Client: The target is a DUF6221 family protein from Nocardia abscessus: MIDIEDFIAARLAEDEQQARWAVEGPARIEPNWDVMRYEQDGTHATTVADSSGVFLAPELGRLSDHIARHDPAHVLRQCTAIRLLMRDAGSLAVNIGTPSSEMDAMFAPIAAIWSDHPDYQSEWKPQ

The starting design is a 77-residue minibinder: MKKNLVRATVELDEDDAEETIKEFKEALSEIDAENLEITRSGNILTATFYATIFDAHVLFTRLHDSGMVWRVQLLDQ

Computed backbone of the complex, before any changes:
């Protein structure tokens, strides 16, 4: 049986590592990304660049908006926020004597982010 | 059409540096690059020039498709 907090921590670690890997390569990529749009002779180009102007991708069209919105900086902030929320909620739950089954229910919505992961436990599904 | 300051960088492998330099220069010749200056520091070959964003992205795409280790950056956006 996998502890729900350990499951979430592992998924966060994977997401954080992937975000850091995206910027730590030899190209020195900034973690904040933007959509870059331009038009020439009726031809549109929409792509992704980092905040310093480094091109990251060939022409991607509307996929550029989604990719740039979920850049490494955004992912790292999300992971930090989830870790802080879990720490503070966990501390409160312990202080007021919350049973472990209710603690699992408290974290279940977060674990559901990765409900398609092979280690996800079906008993974590929200009621 | 506005031209931007562009910096394009490729990393040279000692085994095929001359071919990489040739391909890099060929890619640059296919765009309208103004005031082109090419410098080398160790295994890093750098071109600076003025070009439209469209041409800078054409260069990026060409270098990306060639599989060279590369970086294309708009410096004055």

Where do they meet?

Consultant: The binder's strand 4 pairs with the backbone of target G53 and F55, while its helix 2 lies over target M36, Y38 and the loop from F55 to E59. All structures and outcomes here are computed predictions, not measurements. Each variant makes replacements in the binder and is compared with the reference, the best design so far.

Client: What do M1S and T9E do?

Consultant: They are predicted to stabilize the complex, and this variant becomes the reference. On strand 1, where threonine made no lasting contact, E9 forms a salt bridge with target R28. Binder R71 also settles against R28, so the acid may offset their like charges. S1 has no steady partner, making T9E the likelier contributor, though it isn't isolated.

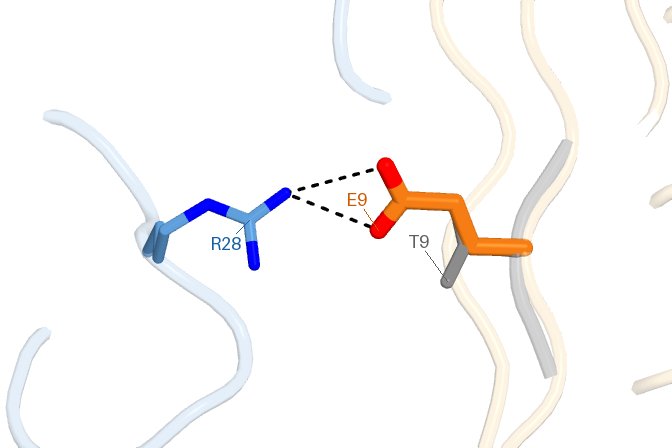
T9E beside target R28, with the old side chain gray, the new one orange and target residues blue. Here and below, any dashes link polar atoms that lie close in one sampled model; some don't hold up in repeat predictions, and the text doesn't count them.

Client: And A56Y with F60T, in helix 2?

Consultant: Predicted binding is sharply reduced, with no reliable placement of the binder. Binder A56 rested on target F55, and binder F60 covered target F55, L56 and A57. Tyrosine may crowd the first spot while threonine underfills the second.

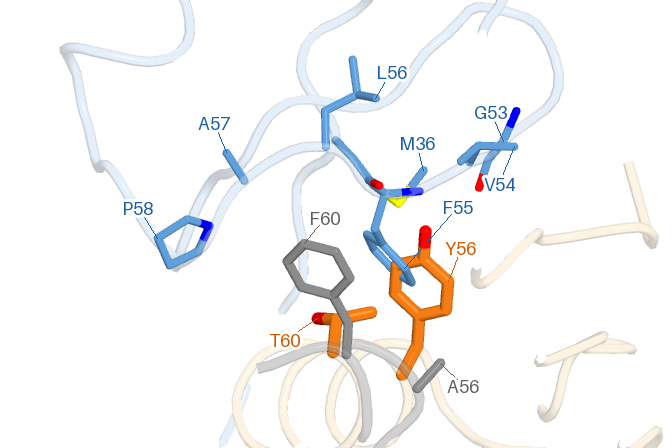
A56Y and F60T overlaid on the reference pose, near target F55 to P58.

Client: What about E37T and F60G?

Consultant: The pair is predicted to destabilize the complex. Binder position 37, on strand 2, has no steady contact either way. Glycine gives up the ring's packing on the target loop, and binder H57 loses hydrogen bonds. Binder T61 and H64 now reach target P58, and binder W70 reaches target F55, apparently without compensating.

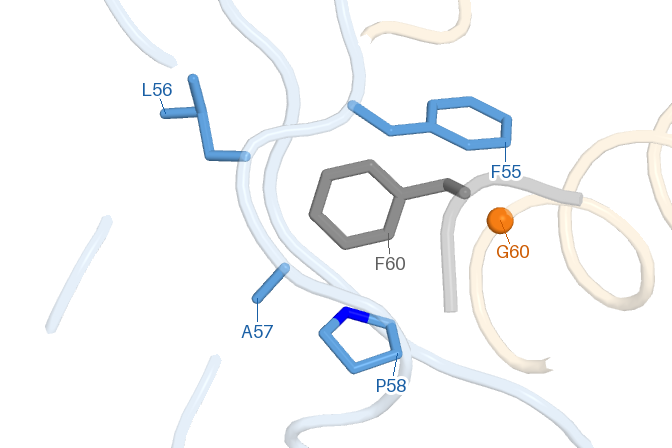
F60G opposite target F55, L56, A57 and P58.

Client: Suppose F60L comes with R71E?

Consultant: Predicted binding falls steeply, and no dependable pose emerges. Leucine lacks the flat face that binder F60 laid on the loop. Glutamate might seem suited to target R28, but it cannot replace binder R71's hydrogen bond to the target A27 backbone. Either loss could matter.

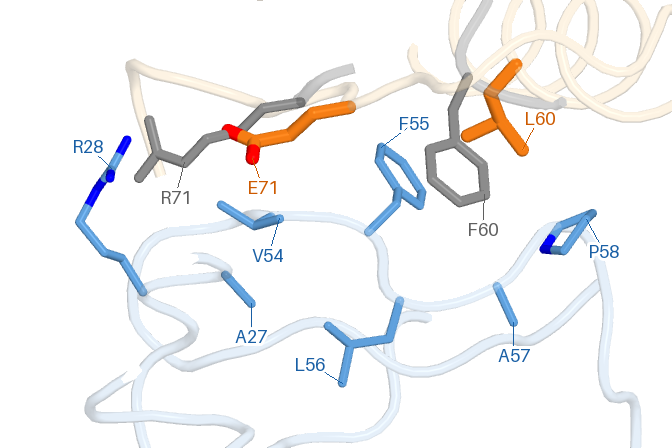
F60L and R71E with target A27, R28 and V54 to P58.

Client: How do L74I and Q77E fare?

Consultant: Predicted binding is essentially unchanged, so the reference stays. On strand 4, isoleucine keeps leucine's packing on target M36 and F55 and its backbone bond to target G53. The binder's terminal residue loses a hydrogen bond to the target S51 backbone, which seems dispensable.

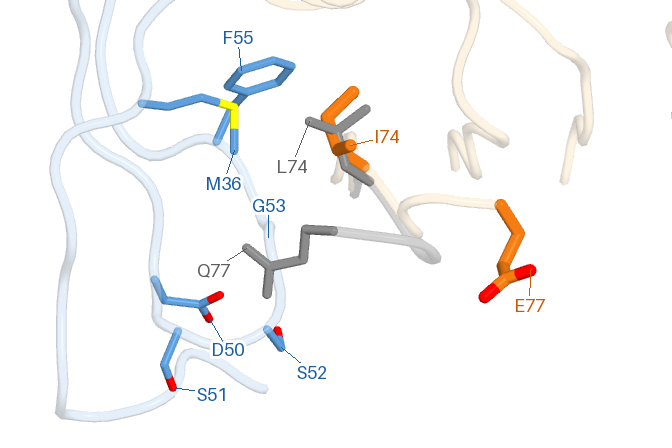
L74I and Q77E near target M36, S51, G53 and F55.

Client: What happens with I44V and H57F?

Consultant: Predicted binding is reduced. Binder position 44, on strand 3, stays clear of the target. In helix 2, phenylalanine packs against the same residues as histidine but cannot hydrogen-bond to target Y38, T47 or the A57 backbone. That suggests this spot rewards a polar ring.

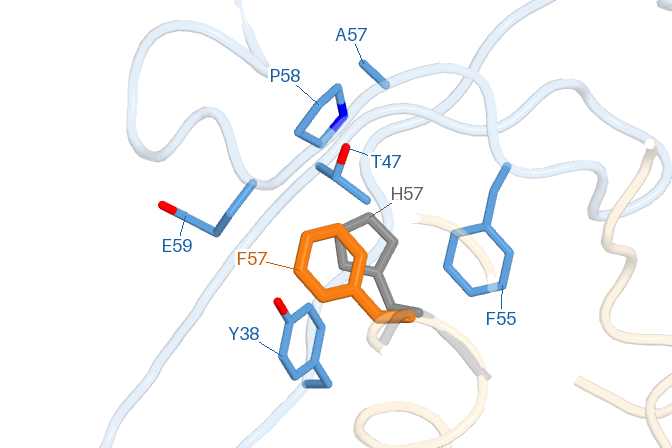
H57F among target Y38, T47, F55 and A57 to E59.

Client: And I53L with A56E?

Consultant: They are predicted to destabilize the complex severely, leaving its arrangement uncertain. Binder I53, in helix 2, lay on target M36 and Y38. Leucine is a mild substitute, so I suspect the glutamate, which brings bulk and charge where alanine met target F55.

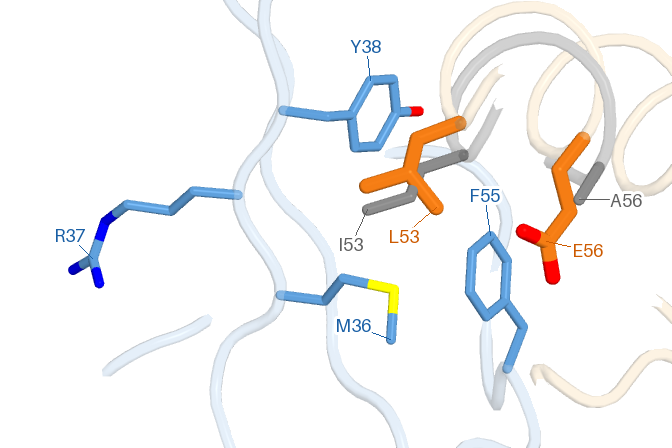
I53L and A56E near target M36, Y38 and F55.

Client: What if H57F is paired with Q73H?

Consultant: Predicted binding is greatly reduced, and the binder finds no convincing position. Binder Q73, on strand 4, hydrogen-bonded to both the side chain and backbone of target S52. A shorter, stiffer histidine may miss those bonds, compounding the loss at binder position 57.

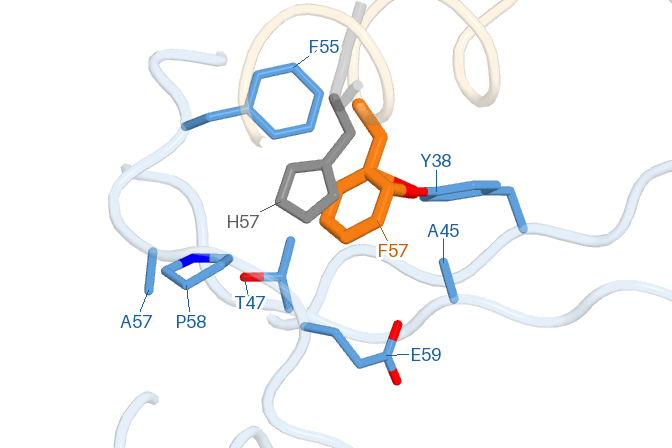
H57F with target Y38, T47, F55 and P58.

Client: And H57F with F60Y?

Consultant: This combination is predicted to destabilize the complex. Binder Y60 still packs on the loop and adds hydrogen bonds to the backbone of target L56 and A57. Those apparently don't make up for the polar contacts missing from binder F57.

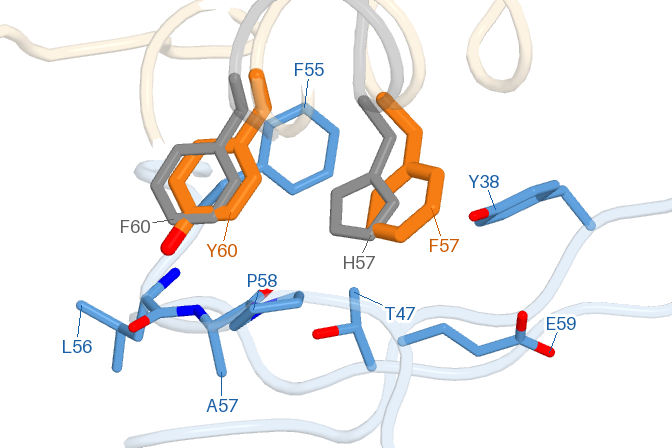
H57F and F60Y beside target Y38, T47 and F55 to E59.

Client: How about H57F with V72I?

Consultant: A large drop in binding is predicted. On strand 4, isoleucine keeps valine's backbone bond to target F55 but no longer packs on it. Binder F57 loses its hydrogen bonds and also its contact with target P58 and E59, so the larger residue at 72 may shift the helix.

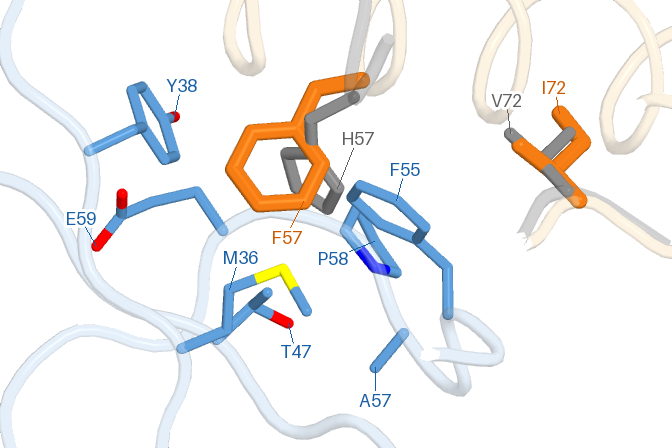
H57F and V72I around target Y38, T47, F55 and P58.

Client: What do E9Y and L74R give?

Consultant: Predicted binding is much reduced. Tyrosine forfeits the salt bridge to target R28. Arginine retains the backbone bond to target G53 but not the packing on target M36 and F55, a greasy surface ill suited to a charge. Both losses plausibly contribute.

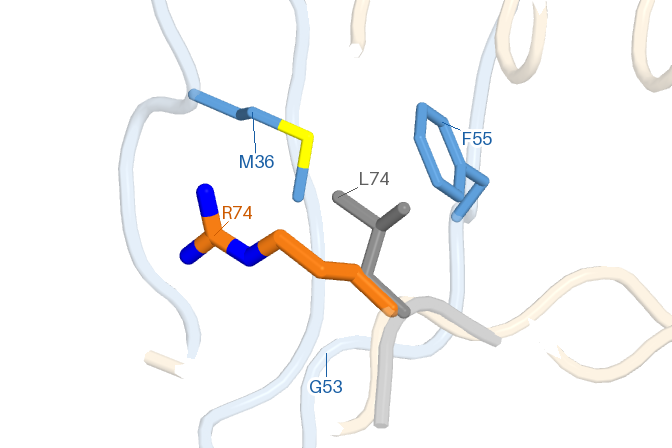
L74R near target M36, G53 and F55.

Client: What about I53P and W70Q?

Consultant: Predicted binding is improved, and this variant becomes the reference. Proline gives up isoleucine's packing on target M36 and Y38 and only grazes target F55. Binder T52 now hydrogen-bonds to target Q40, and binder F54 reaches target T43, while binder H57 loses its bond to target T47. Proline often suits the start of a helix and may reseat this one. Binder position 70 has no steady contact before or after, but W70Q could still contribute.

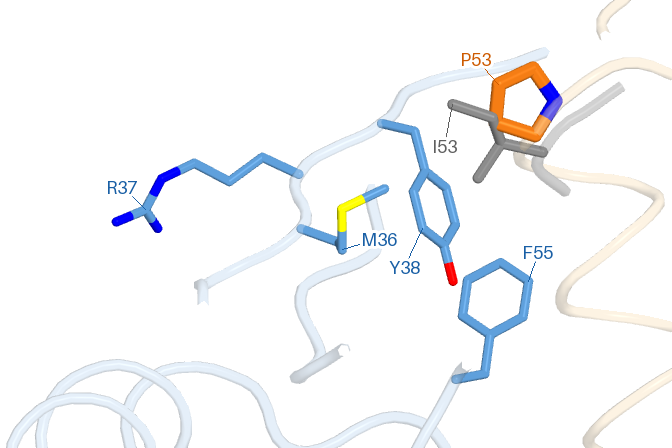
I53P beside target M36, Y38 and F55.

Client: And F60I with V72S?

Consultant: They are predicted to destabilize the complex heavily, with no trustworthy pose. Both original side chains packed on target F55. Trading a ring for a branched chain, and valine for a small polar group, probably leaves it poorly covered.

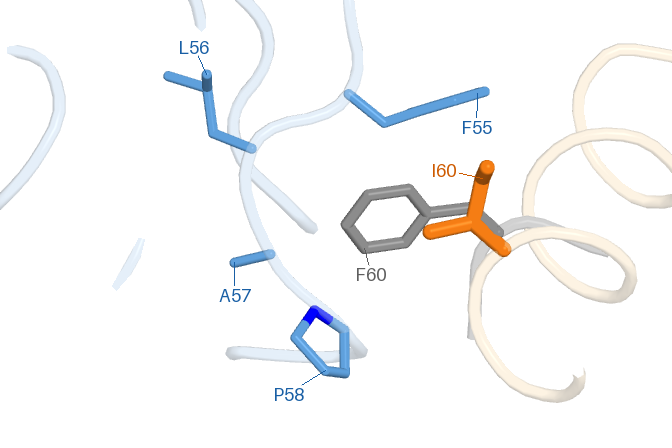
F60I overlaid on the reference pose, opposite target F55 to P58.

Client: What comes of H64Y and Q77F?

Consultant: Predicted binding stays about level, and neither is kept. In helix 2, tyrosine rests on target P58 as histidine did. Phenylalanine packs on target S52 and G53, which glutamine only brushed, yet this contact at the edge brings no evident benefit.

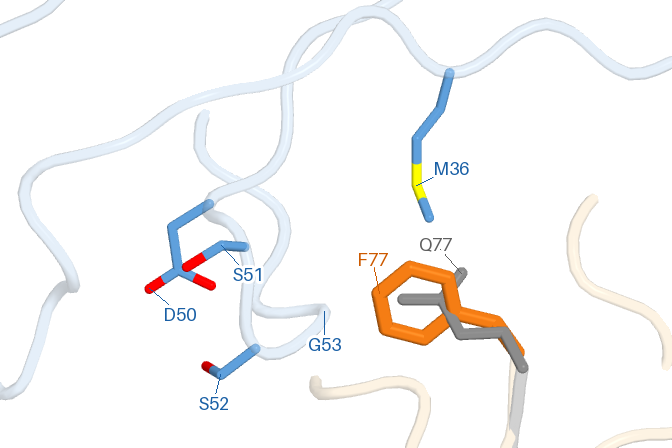
Q77F near target M36, S52 and G53.

Client: And F60Y with V72T?

Consultant: The predicted stability of the complex holds steady, so the reference stands. Tyrosine preserves the ring's packing and adds bonds to the backbone of target L56 and A57. Threonine, shaped like valine, keeps both the packing and the backbone bond with target F55. Both look tolerated, though a gain from one could mask a cost from the other.

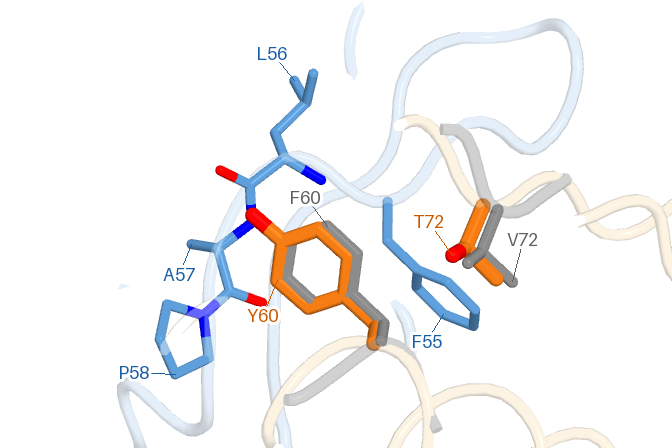
F60Y and V72T against target F55 to P58.

Client: What about D55Y and R71A?

Consultant: Predicted binding is strongly reduced. In helix 2, tyrosine merely packs on target Q40, where aspartate made a hydrogen bond. Alanine loses arginine's bonds to the backbone of target A27 and R28 and its packing on target V54. Binder E9's salt bridge vanishes too, suggesting that binder R71 helps hold target R28 in place.

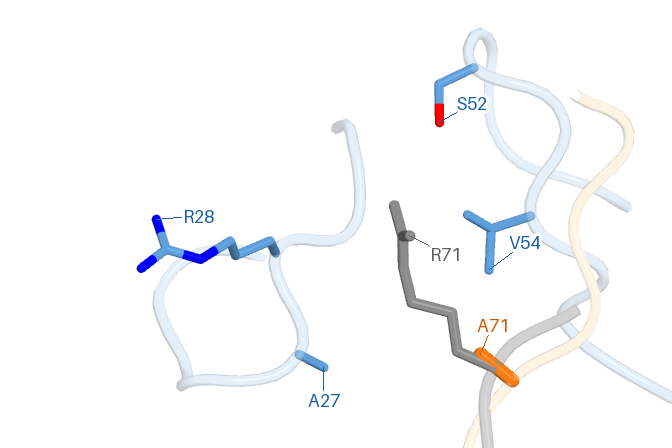
R71A near target A27, R28 and V54.

Client: How do L74Y and Q77M compare?

Consultant: They are predicted to destabilize the complex. Tyrosine keeps the backbone bond to target G53 and the packing on target F55, while methionine loses only glancing contacts. The contacts don't really explain this result.

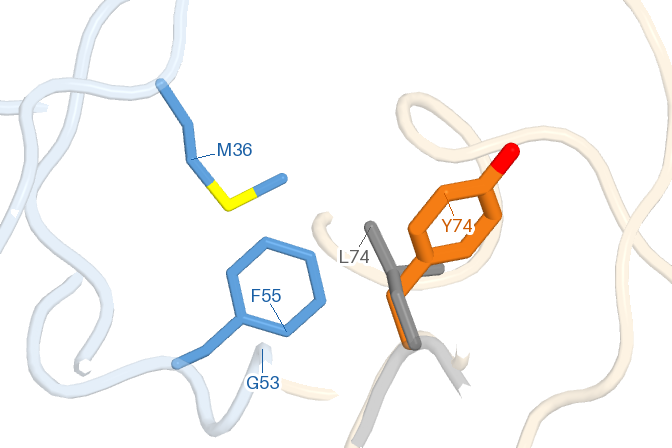
L74Y with target M36, G53 and F55.

Client: And T52F with Q73R?

Consultant: Predicted binding drops a long way, and the binder's placement is unresolved. Phenylalanine cannot make the hydrogen bond from the binder's loop to target Q40, and the longer arginine may not reproduce glutamine's bonds to target S52. It might also be repelled by target R28.

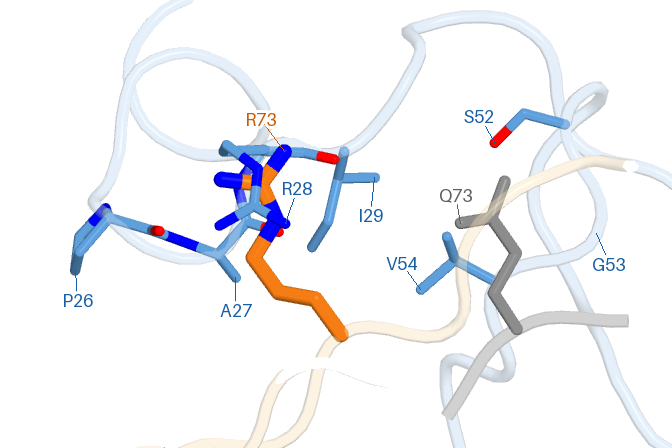
Q73R overlaid on the reference pose, near target R28, S52 and V54.

Client: Which design is best overall?

Consultant: The one carrying M1S, T9E, I53P and W70Q, with a confidently modelled interface and predicted binding greatly improved over the start: SKKNLVRAEVELDEDDAEETIKEFKEALSEIDAENLEITRSGNILTATFYATPFDAHVLFTRLHDSGMVQRVQLLDQ

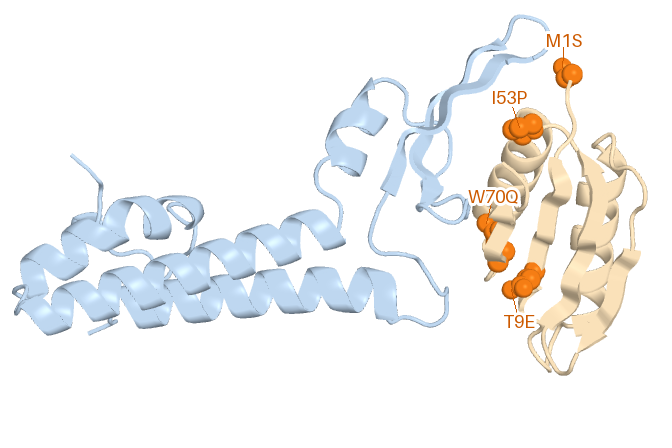
The whole final complex, with the target pale blue, the binder pale orange and side chains differing from the start as orange spheres.

Client: So what does this target want from a binder?

Consultant: Replacements came in pairs, so individual roles are inferred. The predictions favor a strand paired with target G53 and F55, with hydrophobic cover around F55. On the binder, that means alanine at 56, phenylalanine or tyrosine at 60, a valine-sized residue at 72, and leucine or isoleucine at 74, with F54 lying on target Y38.

Around that core they favor polar partners: binder H57 for the target A57 backbone, binder Q73 for target S52, binder R71 and E9 at target A27 and R28, and binder T52 and D55 for target Q40, alongside proline at binder position 53. Binder positions 64 and 77 look more permissive.

They argue against bulk at binder position 56, charge at 56 or 74, losing the ring at 60, replacing R71, and exchanging hydrogen-bonding side chains for purely hydrophobic ones.